Student: The target is a Mor transcription activator domain-containing protein from Hyphomicrobiales, possibly just one domain of it: MAKFPKGFSLQASPIQAALSEDRTEDAKTLIVEILRTGKADYVVQGLAADLLKPPKRPRGRKRALPRYWSEISEQFNWLRGDGVLYEEALRQLAKKFGCSETHVRTAIRTYQEAKEAHDEASRE

The starting binder is this nanobody: QLQLVESGGGLVQAGGSLRLSCTASGSTDDMGWFRQGPGKEREFVAYINSDGSGTYYADSVKGRFTISRDNAKNTLYLQMNSLKSEDTAVYYCAATVDYERGLSVWGKGTRVTVSS

In silico complex, binder last:
Amino acid sequence: MAKFPKGFSLQASPIQAALSEDRTEDAKTLIVEILRTGKADYVVQGLAADLLKPPKRPRGRKRALPRYWSEISEQFNWLRGDGVLYEEALRQLAKKFGCSETHVRTAIRTYQEAKEAHDEASRE
Amino acid sequence: QLQLVESGGGLVQAGGSLRLSCTASGSTDDMGWFRQGPGKEREFVAYINSDGSGTYYADSVKGRFTISRDNAKNTLYLQMNSLKSEDTAVYYCAATVDYERGLSVWGKGTRVTVSS
């Protein structure tokens, strides 16, 4: 049985898909159309707010989630569980996703940090 | 509580077509289709707004899939043409029931298998 994340927004799904496909103007158009209905849910309102006033970035650096970070991290865990050495897993994933080994390392670290934060919040 | 029931899944050869249906037990606002293939995360497929005038598709299905709805029957459709093995997944219907609370409901899914 498939379970979907808590806080899921159906309205936001086409917007998030457009963003993941690097189609920012389509995402903006969808947000505007939904806002004009007067029926935008909380997630869509947050996306709209981010367009109007982007979240602050660390001083002197841009911070963004690595493209495909969760997919890369899940497949990394599978490769490691199958006994693939760390450096070889990085090479295979870099080739598969068309990115650098540095990008793969960043994706894995980012995923692990998010998982640790989630697990800490859930202990209570 | 609102319920969604998908139907129309099955085994089909590559290049073939299927039509999925999703019947809601009551009125809904926006609706959509999602899918989860073997070993993959759930992904967005298609979205339709409450009156059917606005639709959006994932790039992977554009031109092959058509979402539509019949509000008199509380039914959502997905016409799937030119099916590929990559379309093999469990397909889920979703609907928004309360915009202000952000409440959505999900069906149990219908399995589509595309064989070569």

With residues numbered sequentially along each chain, not by an antibody scheme, how does it sit?

Tutor: Every structure and outcome here is computed, and none is confirmed by experiment. The binder's F34, F44, Y47 and A94 cover a largely nonpolar patch formed by target F8, L10, S13, P14 and A17. Binder W106 rests on target F4 and F8, Y56 on target P14 and L30, and Y99 on target Q11 and K39. Binder D59 forms a salt bridge with target R23 and a backbone hydrogen bond with target E21.

Student: What does the first step, D30E, do?

Tutor: Computed binding goes up, and this becomes the working design. The aspartate only grazes target L10 and Q11, whereas glutamate lies against both and hydrogen bonds to Q11. The charge is unchanged, so the extra reach probably makes the difference. Binder Y56 also gains contact with target D26, and binder S104 with target F8.

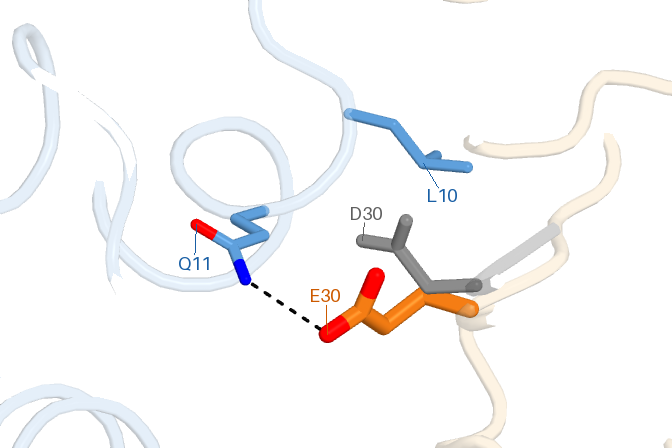
D30E beside target L10 and Q11, with the old side chain gray, the new one orange and target residues blue. Only one of the repeated predictions is pictured each time, with dashes for its possible hydrogen bonds; a bond that most other predictions lack is treated as absent in the text.

Student: And S104F?

Tutor: It underperforms in silico, so serine stays. Serine touches target F8, and phenylalanine touches both F4 and F8. Aromatic rings often pair well, so these contacts alone don't explain the loss.

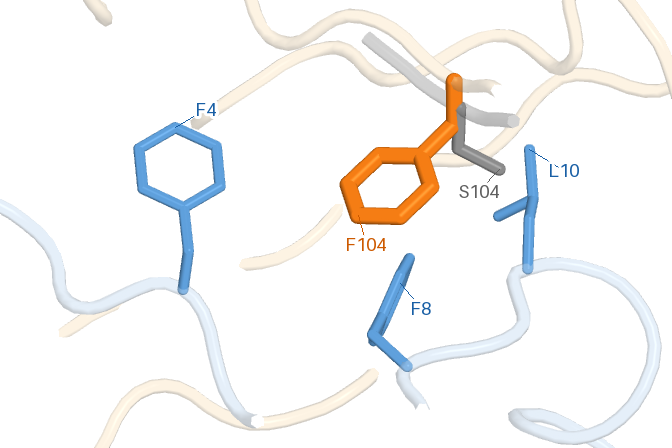
S104F with target F4, F8 and L10.

Student: What happens with G32D?

Tutor: The variant is far less likely to bind, by the model. Glycine sits at the fringe of target L10, and with aspartate no reliable complex emerges. A charged side chain probably fits badly in a tight space beside leucine.

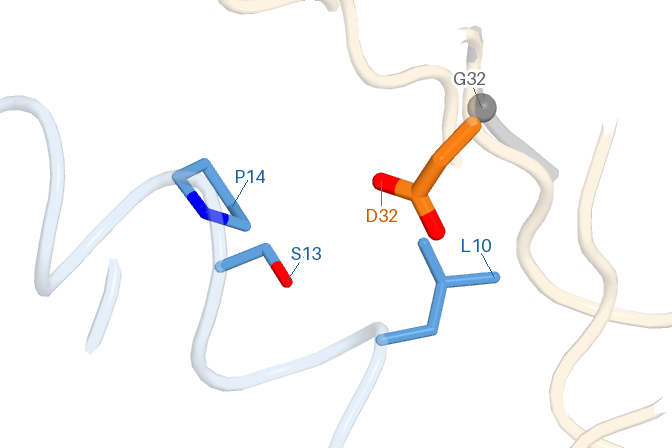
G32D laid onto the earlier design's pose, with target L10, S13 and P14.

Student: How about Y47W+S104V?

Tutor: The pair is computed to be strongly unfavorable. In the working design, Y47 meets target P14 and S104 meets target F8, but the variant cannot be placed with confidence. Tryptophan may crowd the target helix, or branched valine may suit position 104 poorly; their effects can't be separated.

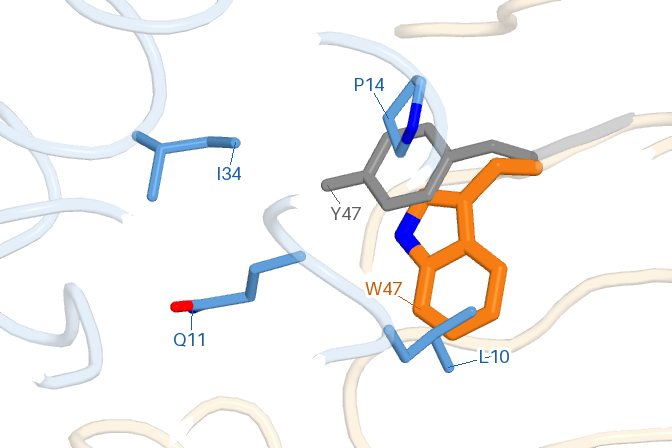
Y47W laid onto the earlier design's pose, with target L10, Q11, P14 and I34.

Student: And T96F+S104V?

Tutor: Computed binding drops sharply, again leaving no trustworthy arrangement. Binder T96 only brushes target L10, and there may be too little room for a ring. Since S104V occurs in both this step and the previous one, it could also be responsible.

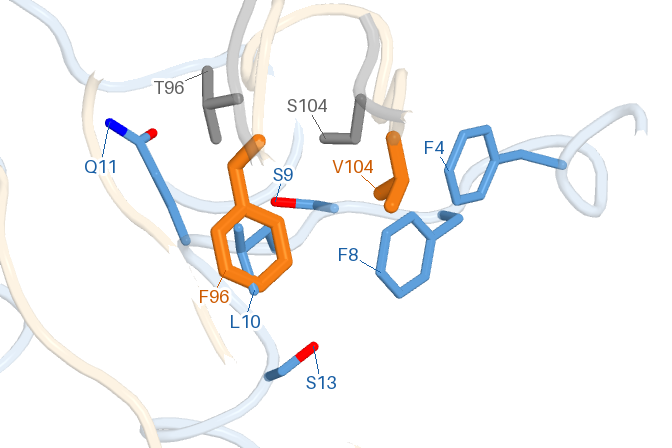
T96F+S104V laid onto the earlier design's pose, with target F4, F8, S9, L10, Q11 and S13.

Student: What does Y99R do?

Tutor: It is predicted to diminish binding. Tyrosine leans on target K39, while arginine reaches both Q11 and K39. Putting a positive charge beside lysine may cost more than the added contact returns.

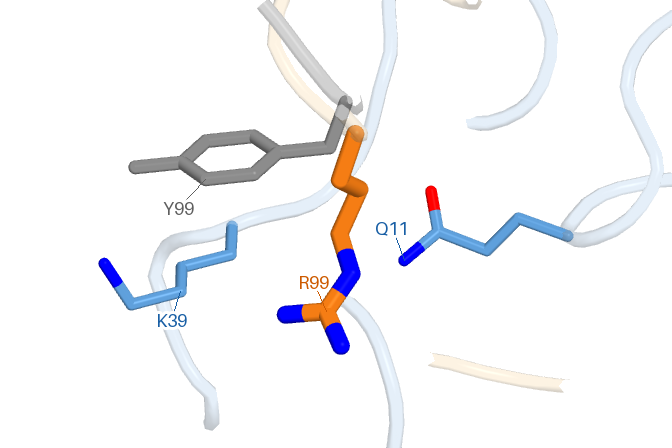
Y99R with target Q11 and K39, the old binder laid onto the new pose.

Student: What about S104W?

Tutor: It underperforms badly in silico. Serine fits against target F8, but tryptophan yields no dependable pose. Together with the phenylalanine result, this suggests that bulk at binder position 104 is a burden.

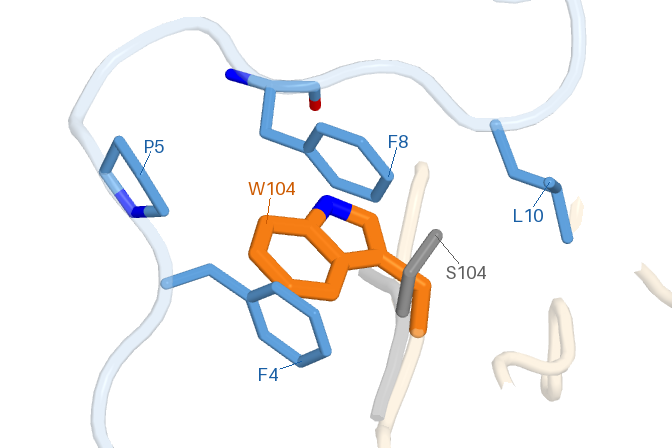
S104W laid onto the earlier design's pose, with target F4, P5, F8 and L10.

Student: How does E30D+N49T fare?

Tutor: Computed binding goes down a long way. Back as aspartate, binder residue 30 loses its hydrogen bond to target Q11 and scarcely reaches L10 or Q11. The binder shifts, and its Y56 leaves target A18 and D26. Neither asparagine nor threonine at 49 touches the target consistently. The first step implicates the reversal at 30, though N49T may add an indirect cost.

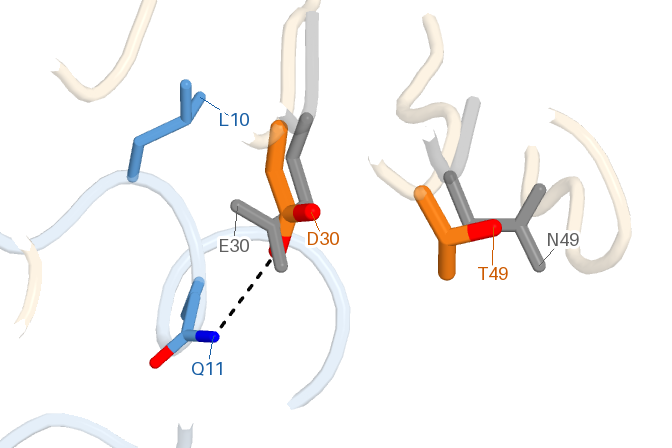
E30D+N49T with target L10 and Q11.

Student: And G102A+S104G?

Tutor: This pair is predicted to boost binding, and it joins D30E in the working design. Glycine at 102 hardly reaches target F8 and D41, whereas alanine nestles against target S9, D41 and Y42. At 104, serine's contact with target F8 gives way to a hydrogen bond between the backbones of glycine and target F4. Binder Y47 gains contact with target L10 and binder A94 with target F4, although binder E30 now lies near the like charge of target D41. Plausibly the methyl fills a small hollow while glycine lets the backbones approach, but this step cannot divide the credit.

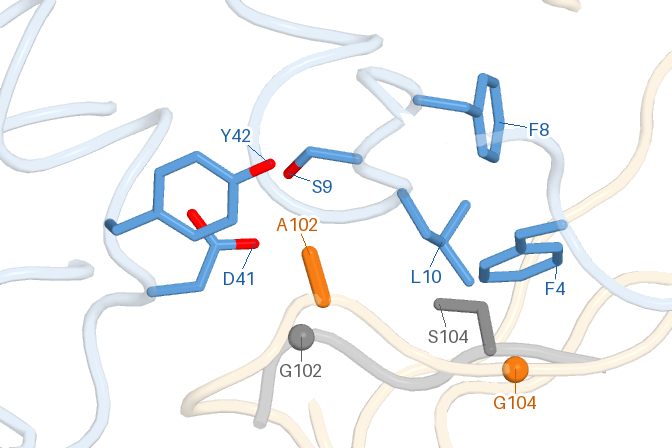
G102A+S104G with target F4, F8, S9, L10, D41 and Y42.

Student: What follows from A102S?

Tutor: By the model, the design becomes much less likely to bind. Serine keeps none of alanine's contacts with target S9, D41 and Y42. Binder T96 picks up target F4 and L10, but binder D59 loses its salt bridge with target R23. A hydroxyl is costly to bury without a partner, which may be why a plain methyl does better.

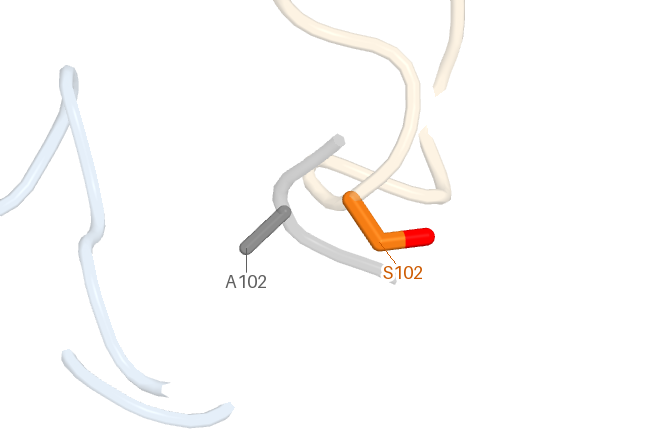
A102S, with the old binder laid onto the new pose.

Student: And R101W?

Tutor: That replacement is computed to be unfavorable. Arginine only skims target Y42, and tryptophan finds no lasting contact. Binder D29 gains a salt bridge with target K39, while binder A102 loses target S9. The cost may therefore come from disturbing the neighboring alanine.

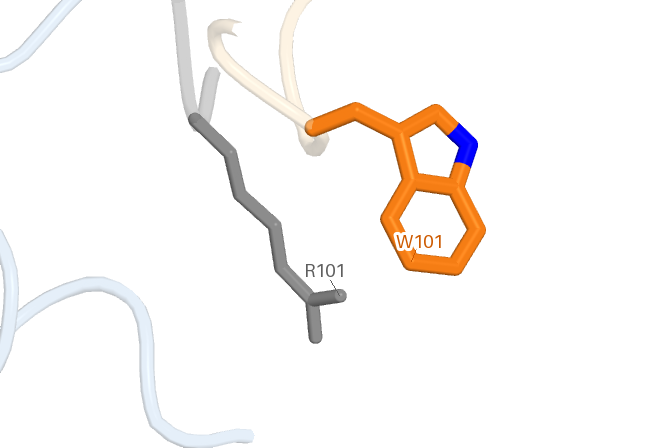
R101W, with the old binder laid onto the new pose.

Student: What does G104F do?

Tutor: Computed binding falls steeply. The ring touches target F4 and F8, but the backbone hydrogen bond with F4 disappears, and binder A102 comes away from target S9 and D41. A new hydrogen bond from binder Y99 to the backbone of target G38 doesn't compensate. The ring probably props the binder loop away from the surface.

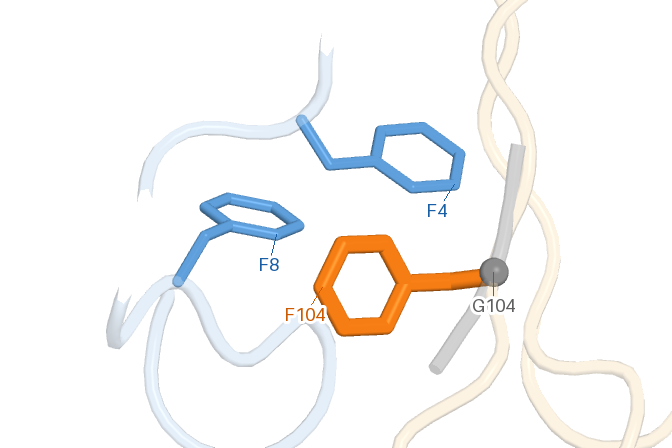
G104F with target F4 and F8, the old binder laid onto the new pose.

Student: How about A102G+G104N?

Tutor: It underperforms by a wide margin in silico. Asparagine touches target F8 and hydrogen bonds to the backbone of target F8 and L10, but the backbone bond with F4 is gone. Glycine at 102 gives up alanine's contacts. Binder E30 and Y47 both lose target L10, while binder R42 gains target F4 and P5. Either replacement could be responsible, and the new hydrogen bonds appear not to repay the losses.

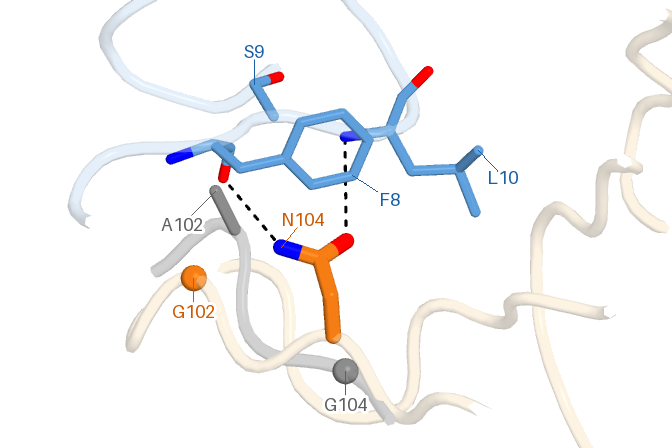
A102G+G104N with target F8, S9 and L10, the old binder laid onto the new pose.

Student: And E30Q+T96W?

Tutor: These are predicted to diminish binding greatly. Glutamine removes the like-charge pairing with target D41 and keeps target Q11, but loses L10. Tryptophan presses on target F4, which threonine merely grazes, and binder A102 loses target S9, D41 and Y42. The large ring may displace that loop, though neither replacement is tested alone.

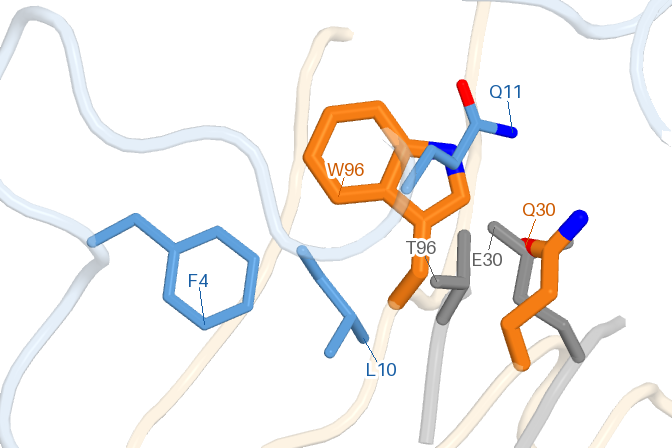
E30Q+T96W with target F4, L10 and Q11.

Student: What happens with E30G+Y56K?

Tutor: The combination is computed to be highly unfavorable. Lysine keeps tyrosine's contacts with target P14 and L30 and adds a salt bridge to target E33. Glycine, however, loses target Q11 and retains only a faint touch on L10. Lost reach at 30 would fit the earlier steps, but lysine's own effect remains unknown.

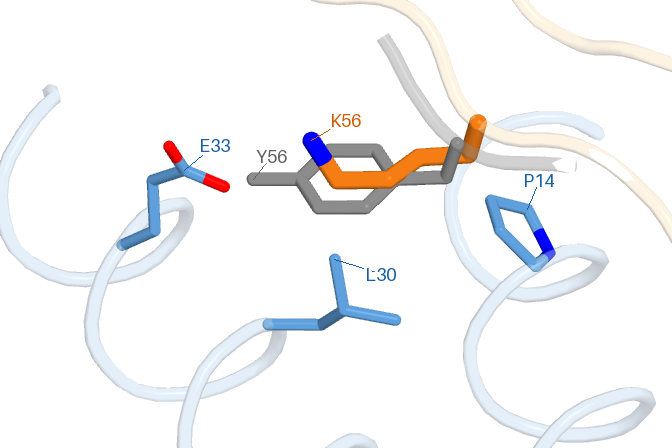
Y56K with target P14, L30 and E33.

Student: And G104P?

Tutor: The model makes it less likely to bind. Proline touches target F8, but glycine's backbone bond with target F4 is lost. The binder shifts, with Y47 leaving target L10 and A94 leaving target F4, while Y56 gains target D26 and T96 gains target L10. Proline is rigid and has no backbone NH, either of which could prevent the pairing.

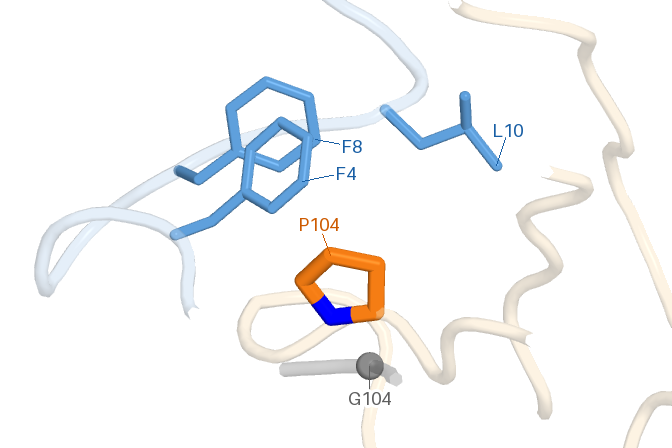
G104P with target F4, F8 and L10.

Student: Where does that leave the working design?

Tutor: The best overall is D30E+G102A+S104G, which far outperforms the start in silico and has a moderately confident predicted interface: QLQLVESGGGLVQAGGSLRLSCTASGSTDEMGWFRQGPGKEREFVAYINSDGSGTYYADSVKGRFTISRDNAKNTLYLQMNSLKSEDTAVYYCAATVDYERALGVWGKGTRVTVSS

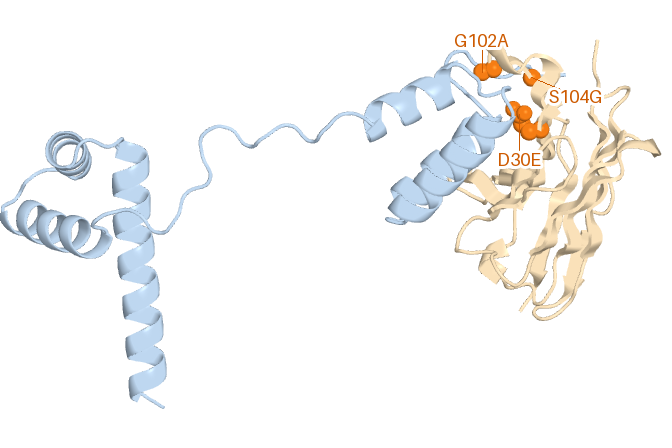
The whole final complex, with the target pale blue, the binder pale orange and side chains that differ from the start as orange spheres.

Student: So what does this target want from a binder?

Tutor: The predictions favor a nonpolar face over target F4, F8, L10 and P14, supplied by binder F34, F44, Y47, Y56, A94 and W106, with binder D59 pairing with target R23. Most of those positions are never varied, so their role is inferred from contacts. Among the residues tried, the predictions prefer glutamate at binder position 30 to reach target L10 and Q11, and alanine at 102 against target S9, D41 and Y42. They prefer glycine at 104, whose backbone pairs with target F4 alongside a similar bond between binder W106 and target A2.

They also favor keeping binder G32, Y99 and R101. They disfavor aspartate at 32, arginine at 99, tryptophan at 101, serine at 102, and aromatic rings or proline at 104. Larger rings at 47 and 96 look doubtful too, though these appear only in paired replacements. Around target F4 and F8, small residues that let the binder loop lie close are predicted to do better than added bulk.